# Shaping a minibinder against a bacterial anti-sigma factor antagonist

The surface this binder covered was built from helices and their adjoining loops, with a hydrophobic patch of leucine, phenylalanine and valine bordered by serines and arginines. It belonged to a bacterial anti-sigma factor antagonist, and the 92-residue minibinder met it with several β-strands and nearby loops.

Target sequence: MNETVNFELRKENNIAIFKLLEKNFDAQIAGLVKGELTILLTADEINKLVFDLSEVEYCDSSGLSAILLAFRILQANEGHVRLAAPNKSVENLINISQLSRVLPICNSVEEAVKELEKL

Starting binder sequence: SDLSGVRAGFEKIIRGIVGKPIEADATADSGREFYVALFLVPNSSSPDPDDHTVFISAFDKDENLLWIEDFTLAEVKELLDEILALIDEGAN

Computed backbone of the complex, before any changes:
Amino acid sequence: MNETVNFELRKENNIAIFKLLEKNFDAQIAGLVKGELTILLTADEINKLVFDLSEVEYCDSSGLSAILLAFRILQANEGHVRLAAPNKSVENLINISQLSRVLPICNSVEEAVKELEKL
Amino acid sequence: SDLSGVRAGFEKIIRGIVGKPIEADATADSGREFYVALFLVPNSSSPDPDDHTVFISAFDKDENLLWIEDFTLAEVKELLDEILALIDEGAN
């Protein structure tokens, strides 16, 4: 079990950009990611999130559960999330699970930021 | 309330139906008509099917999201009645 998770965080205006730097988004790190997202998203003024998945090569149900937690926290505060740059495997998981309706996918962080700025 | 279709959907998942969403119509205590989608997603880090995750979403007839949550299959097996109550509460 991992004790830490690698990520980068930055803020553009009122949009937080959380970039996961782990190749495997699975049960070994999902709990740590949930903890980091909970801290980030319960902070004042954060109601728009880009979850940058560009370095994630594999995601399982535990990883998906962590992404869904971010959605639920944001939804409770009338916030929004966009998933940026998932690979085909991760994108397929989101689509077959019927979660693309609540977890919109963008091709890049730039695209995700532009969409969130319209909200 | 009538969540009997949703309960039947969970029973199918418990028996090992995976890879395809199960949808069931339901009526909340308030009288609201809605439906629930259930989807079992494998946990590749474990050989135990009880560690798989059931994703549960509830939608009104206009397809607006009313409630969404996930539980392990183990939690579904143990707490089914409690989970059904949470779904009903979320749909009211």

All structures and binding outcomes described here were computed, and none was measured in an experiment. Each candidate was made from, and compared with, the best design up to that point, called the template. Substitutions always refer to the binder.

## 1. Glu69→Gln

Binder Glu69, on strand 4, formed a salt bridge with target Arg72. In terms of predicted binding, Glu69→Gln made the binder far inferior to the template.

The candidate could not be placed on the target with confidence, so there were no new contacts to inspect. Glutamine is about the size of glutamate but neutral, which suggests that the negative charge mattered here.

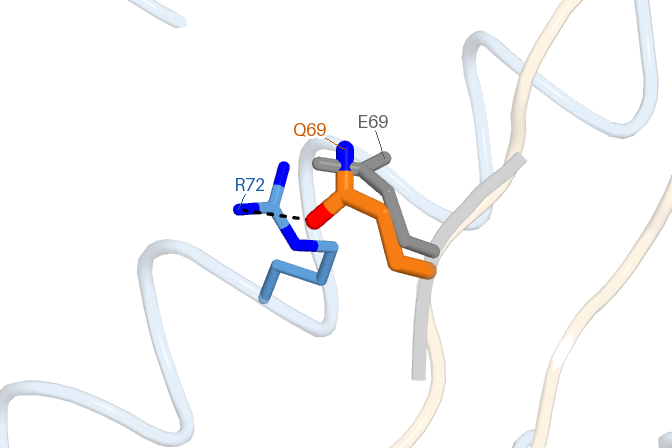
Glu69→Gln beside target Arg72, with the old side chain in gray, the new one in orange and the target in blue. Each close-up shows one of several predicted models, with close polar atoms joined by dashes; the text counts only contacts that most of the models share.

## 2. Phe39→Tyr

On binder strand 2, Phe39 rested against target Ile96 and Ser97. With Phe39→Tyr, recognition of the target was predicted to deteriorate sharply.

No reliable bound arrangement emerged. Tyrosine adds only a hydroxyl at the tip of the ring, so the site may have lacked room for the extra length, or a hydrogen-bond partner at that distance.

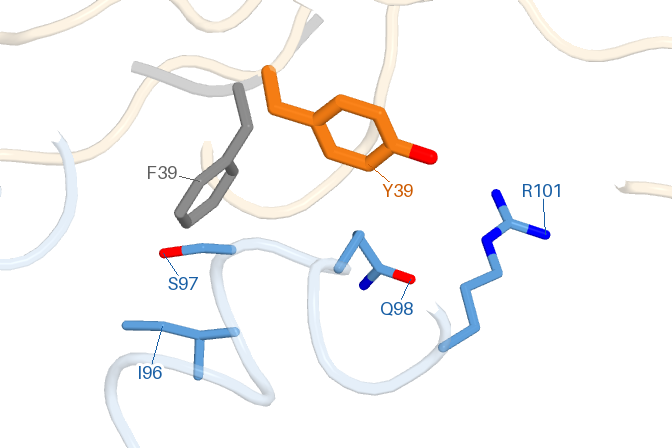
Phe39→Tyr with target Ile96, Ser97, Gln98 and Arg101.

## 3. Asp70→Ser

Binder Asp70, on strand 4, lay against target Ser65 and hydrogen-bonded to it. The Asp70→Ser candidate was modelled as a much weaker binder than the template.

Its position on the target was uncertain. Serine can also form hydrogen bonds, but it is shorter and uncharged, and probably could not stand in for the carboxylate.

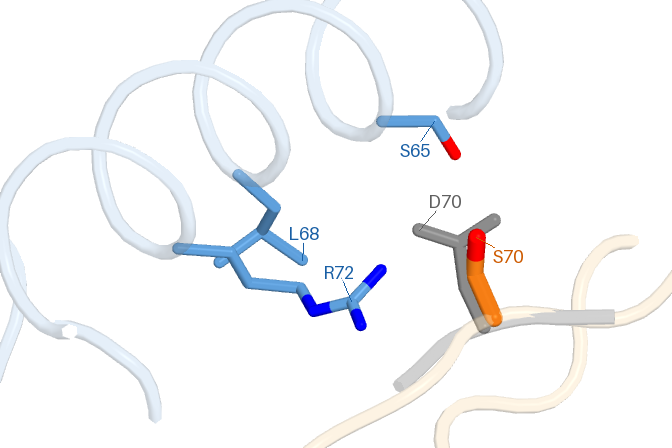
Asp70→Ser with target Ser65, Leu68 and Arg72.

## 4. Ile68→Lys

From strand 4, binder Ile68 nestled among target Leu68, Phe71 and Arg72. In the predictions, Ile68→Lys seemed to hurt binding badly.

No dependable complex was obtained. Lysine would have brought a positive charge onto a hydrophobic patch and close to an arginine, and both effects were likely unfavorable.

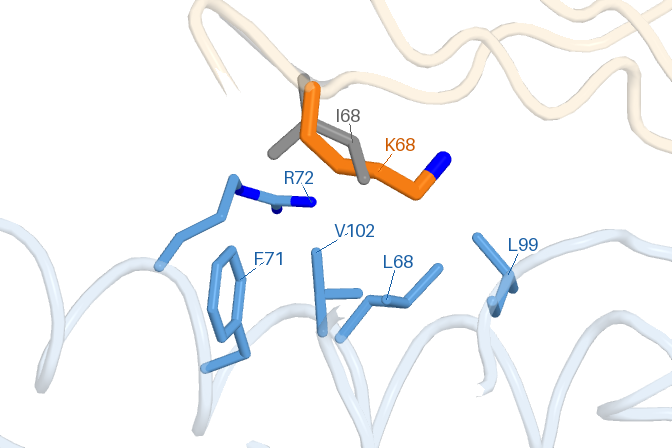
Ile68→Lys among target Leu68, Phe71, Arg72, Leu99 and Val102.

## 5. Ser45→Trp

Ser45, in a binder loop, only grazed target Asp26, Ala27 and Asp60. What Ser45→Trp did to computed binding was essentially nothing, and the template was kept.

The tryptophan lay against target Ala27 and Gln28. Binder Pro42 gained a main-chain hydrogen bond with target Ser61, while binder Ser44 settled against target Asp60 but lost its hydrogen bond to target Tyr58. These changes may have cancelled out.

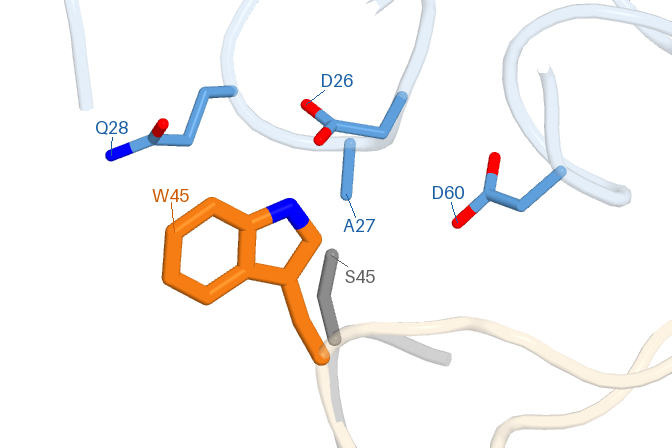
Ser45→Trp near target Asp26, Ala27, Gln28 and Asp60.

## 6. Glu63→Gly + Glu69→Asp

Binder Glu63, in a loop, formed a salt bridge with target Arg101, as binder Glu69 did with target Arg72. Given Glu63→Gly + Glu69→Asp, the candidate was expected to fall far short of the template in binding.

It found no convincing position on the target. Glycine removes a charge and loosens the backbone, whereas aspartate keeps the charge but shortens its reach. Either substitution, or both, could have been responsible.

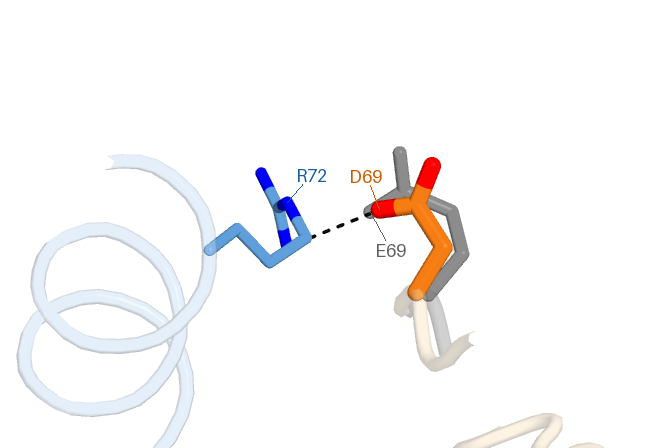
The Glu69→Asp substitution beside target Arg72.

## 7. Phe39→Val + Thr53→Arg

Binder Phe39 contacted target Ile96 and Ser97, and binder Thr53, on strand 3, hydrogen-bonded to target Ser61. In terms of modelled binding, Phe39→Val + Thr53→Arg made the binder far superior to the template, and both substitutions were carried forward.

Val39 touched target Ser97, and Arg53 lay along target Ser61 and Ser65, despite the nearby positive charge of target Lys34. Binder Pro42 and Asn43 gained backbone hydrogen bonds to target Ser61, and binder Ile68 reached target Val102. A smaller residue at 39 may have let the binder seat more closely, or the long arginine may have supplied useful packing. Neither was tested alone, so the credit could not be divided.

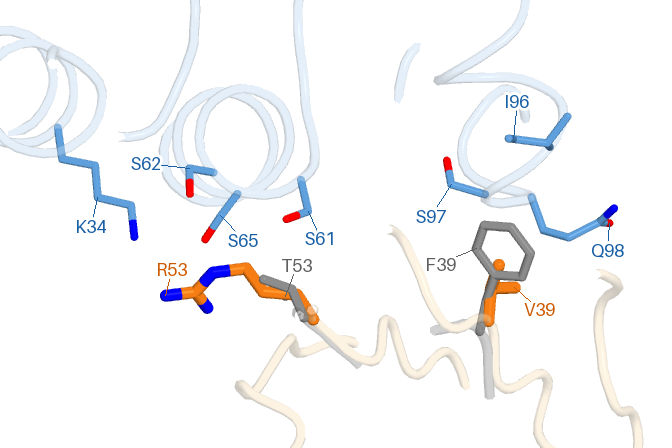
Phe39→Val + Thr53→Arg with target residues including Lys34, Ser61, Ser65, Ile96 and Ser97.

## 8. Phe55→Val + Asp70→Thr

Binder Phe55, on strand 3, covered target Leu64, Ser65, Leu68 and Leu99. Binder Asp70 hydrogen-bonded to target Ser65 and also touched target Leu68. With Phe55→Val + Asp70→Thr, recognition was predicted to deteriorate greatly.

Val55 reached only target Leu99, and Thr70 scarcely met target Ser65 and Leu68. Binder Asn43 and Ser44 also lost backbone hydrogen bonds to the target, and Ser44 no longer leaned on target Tyr58. Losing the ring probably left the hydrophobic patch poorly covered, although removing Asp70 had been very costly by itself in candidate 3.

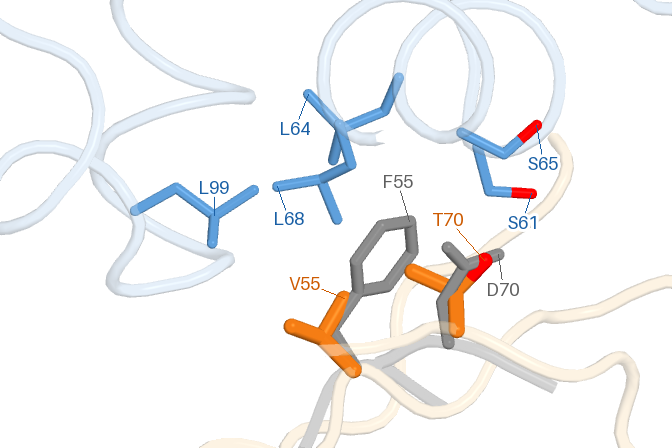
Phe55→Val + Asp70→Thr with target Ser61, Leu64, Ser65, Leu68 and Leu99.

## 9. Ala37→Ile

Ala37, on binder strand 2, had no consistent contact with the target. The Ala37→Ile candidate was predicted to be a stronger binder than the template, and took its place.

Ile37 packed against target Gln98. The larger side chain probably spanned a gap that alanine could not, and its β-branched shape generally suits a strand.

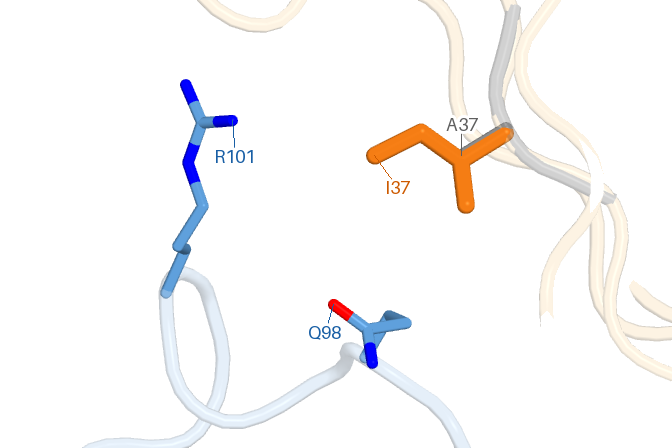
Ala37→Ile beside target Gln98 and Arg101.

## 10. Val39→His

In the new template, binder Val39 touched target Ser97 and Gln98. Val39→His seemed binding-neutral in the predictions, so valine stayed.

His39 contacted target Ile96 and Ser97 and hydrogen-bonded to the latter. Binder Ser44 gained contact with target Asp60, while binder Val41 lost contact with target Ser97. The new hydrogen bond may only have repaid the cost of taking a polar ring out of water.

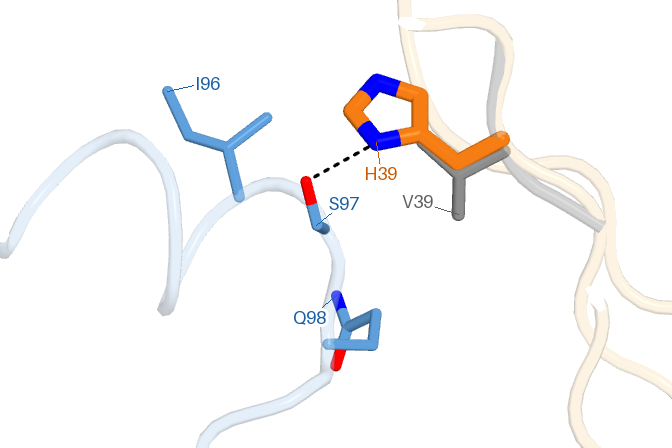
Val39→His with target Ile96, Ser97 and Gln98.

## 11. Glu63→Asp

Binder Glu63 held target Arg101 through a salt bridge and a backbone hydrogen bond. Relative to the template, Glu63→Asp did essentially nothing to predicted binding, and it was not adopted.

The shorter Asp63 lost both interactions and merely brushed the arginine. This pairing therefore appeared to contribute little, as is common for salt bridges exposed to water.

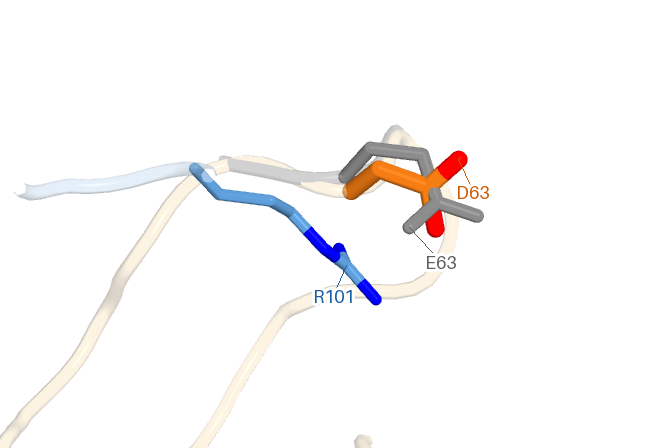
Glu63→Asp beside target Arg101.

## 12. Phe59→Tyr

Binder Phe59, on strand 3, lay against target Arg101. Given Phe59→Tyr, the candidate was expected to roughly equal the template in binding, and phenylalanine was retained.

Tyr59 made the same contact. The aromatic ring presumably did the work in both cases, with little help or hindrance from the hydroxyl.

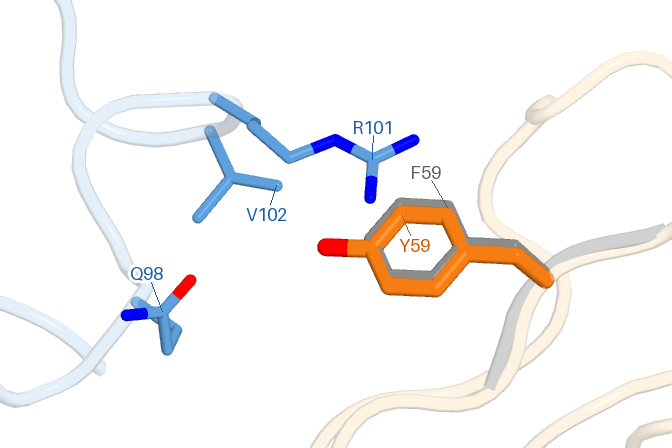
Phe59→Tyr with target Gln98, Arg101 and Val102.

## 13. Val41→Leu

Binder Val41, on strand 2, touched target Ser61 and Ser97 and made a backbone hydrogen bond to the former. In terms of computed binding, Val41→Leu made the binder superior to the template, and the substitution was carried forward.

Leu41 kept the hydrogen bond and the contact with target Ser97, but no longer packed against target Ser61. Binder Ile68 gained contact with target Leu99, while binder Val39 lost contact with target Gln98. Because leucine found no new partner of its own, the benefit may have come from a small shift in how the binder sat.

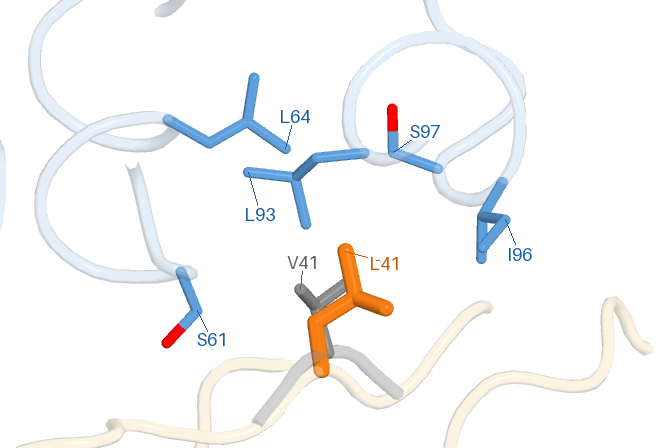
Val41→Leu among target Ser61, Leu64, Leu93, Ile96 and Ser97.

## 14. Phe59→Tyr

With Leu41 in the template, binder Phe59 still rested on target Arg101. When Phe59→Tyr was made in this setting, recognition was predicted to continue essentially unaltered, and the template stood.

Tyrosine again preserved the arginine contact. Binder Ile68 lost touch with target Val102, at no apparent cost.

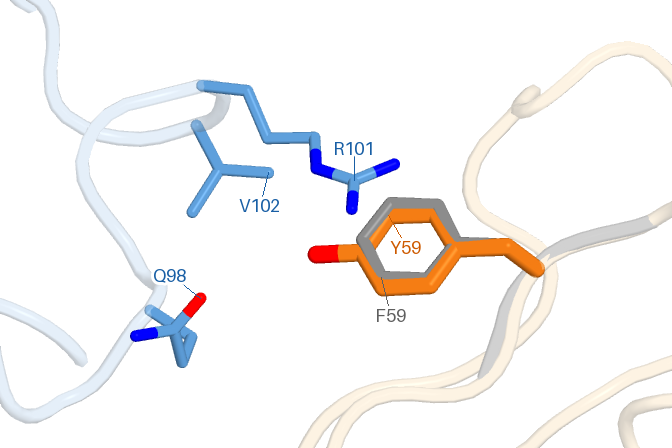
Phe59→Tyr near target Gln98, Arg101 and Val102.

## 15. Leu41→Trp

Binder Leu41 contacted target Ser97 and made a backbone hydrogen bond to target Ser61. The Leu41→Trp candidate was modelled as a weaker binder than the template.

Trp41 kept that bond and spread over target Ser61, Leu93 and Ile96. However, binder Phe55 and Ile68 both lost contact with target Leu99, and Ile68 lost its backbone hydrogen bond to target Arg72. The bulky ring probably gained its local contacts by disturbing the hydrophobic center of the interface.

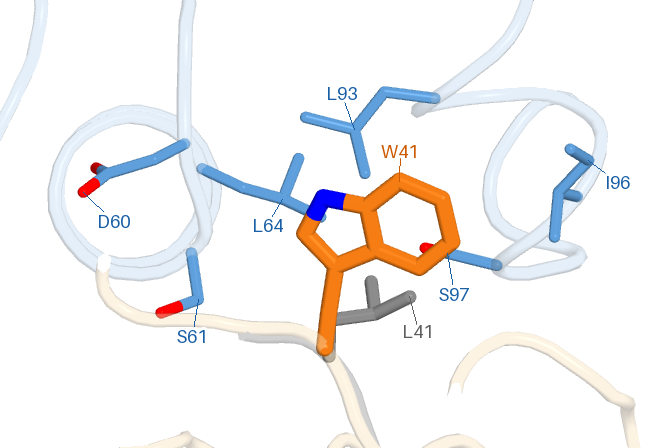
Leu41→Trp with target residues including Ser61, Leu93, Ile96 and Ser97.

## 16. Ile68→Trp

Binder Ile68 now touched target Leu68, Phe71, Arg72, Leu99 and Val102, with a backbone hydrogen bond to that arginine. Ile68→Trp seemed to hurt predicted binding severely.

Trp68 still met target Leu68, Phe71 and Arg72 and added a hydrogen bond to target Gln75, but gave up the other interactions. Binder Phe55 also lost contact with target Ser65, as did binder Asp70 with target Leu68. Together with the lysine result, this suggested a site that needed a side chain both nonpolar and compact.

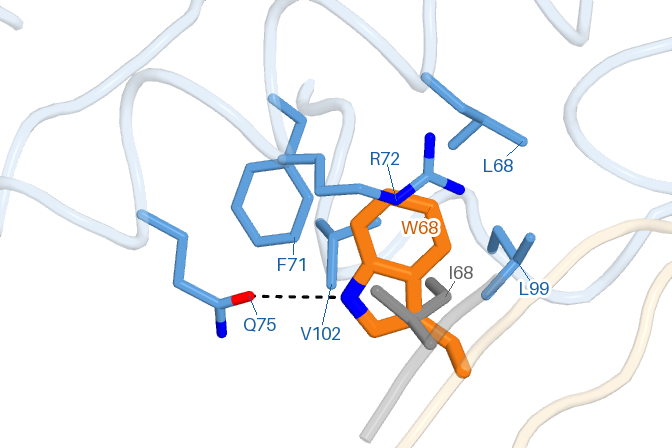
Ile68→Trp among target Leu68, Phe71, Arg72, Gln75, Leu99 and Val102.

## 17. Ser45→Asn

Binder Ser45 still made only glancing contact with target Asp26, Ala27 and Asp60. What Ser45→Asn did to modelled binding was next to nothing, so serine remained.

Asn45 lay against target Asp26 and Ala27 and hydrogen-bonded to the alanine's backbone, and binder Leu41 reached target Leu93. In exchange, binder Asn43 and Ser44 lost hydrogen bonds to target Ser61 and Tyr58, respectively. As with tryptophan here, the loop appeared to trade one contact for another.

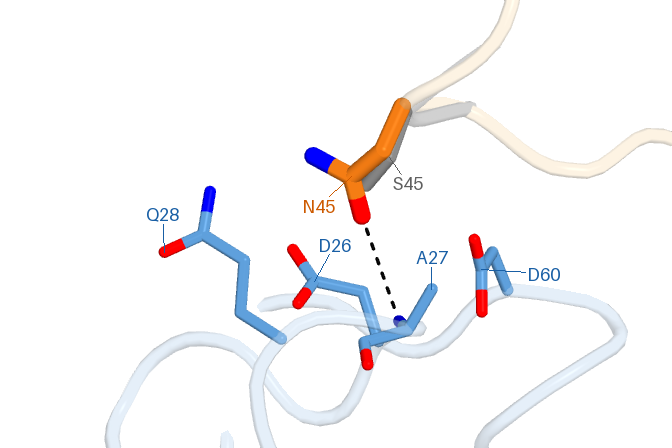
Ser45→Asn near target Asp26, Ala27, Gln28 and Asp60.

## 18. Asp70→Phe

Binder Asp70 sat against target Ser65 and Leu68, hydrogen-bonding to the serine. Given Asp70→Phe, the candidate was expected to fall far below the template in binding.

No trustworthy bound structure resulted. Phenylalanine might have suited the neighboring leucine, but it added bulk and could not replace the hydrogen bond. As with serine at this position, loss of the carboxylate was the simplest explanation.

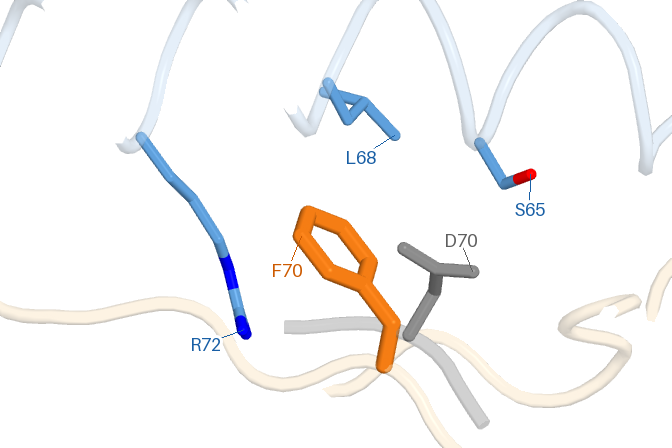
Asp70→Phe with target Ser65, Leu68 and Arg72.

## The best design and what the target favored

The best design was candidate 13, which carried Ala37→Ile + Phe39→Val + Val41→Leu + Thr53→Arg. It was predicted to bind far better than the starting design, and its interface was modelled with confidence.

Final binder sequence: SDLSGVRAGFEKIIRGIVGKPIEADATADSGREFYVILVLLPNSSSPDPDDHRVFISAFDKDENLLWIEDFTLAEVKELLDEILALIDEGAN

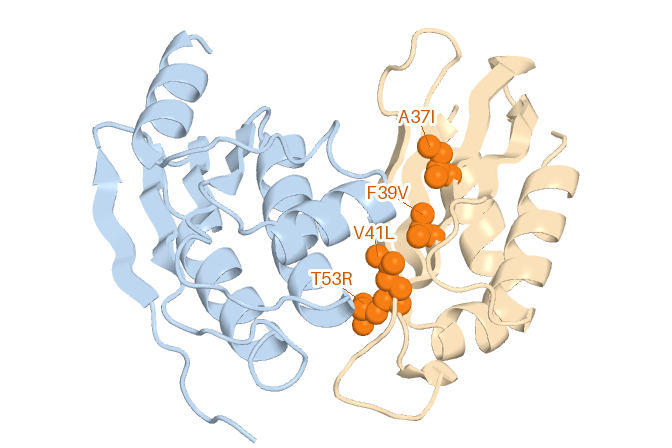
The whole final complex, with the target in pale blue, the binder in pale orange and the side chains that differ from the start as orange spheres.

The predictions favored a closely fitted hydrophobic center, with aromatic Phe55 and compact Ile68 of the binder together covering target Leu64, Leu68, Phe71, Leu99 and Val102. Beside it they favored acidic side chains: binder Glu69 paired with target Arg72, and binder Asp70 hydrogen-bonded to target Ser65. Binder residues 41 to 44 supplied further hydrogen bonds to target Tyr58, Asp60 and Ser61.

Along binder strand 2, facing target Ile96 to Gln98, the predictions favored moderate size: isoleucine at 37, valine or histidine at 39, and leucine at 41. Arginine at binder position 53 belonged to a favorable pair, though its own share was unknown. Binder positions 45, 59 and 63 tolerated the single substitutions tried, without gaining from them.

The changes to avoid in the binder, by these predictions, were removing the charge at 69, replacing the aspartate at 70, placing lysine or tryptophan at 68, and introducing tyrosine at 39 or tryptophan at 41. Shrinking Phe55 was also suspect, although it was never tested alone.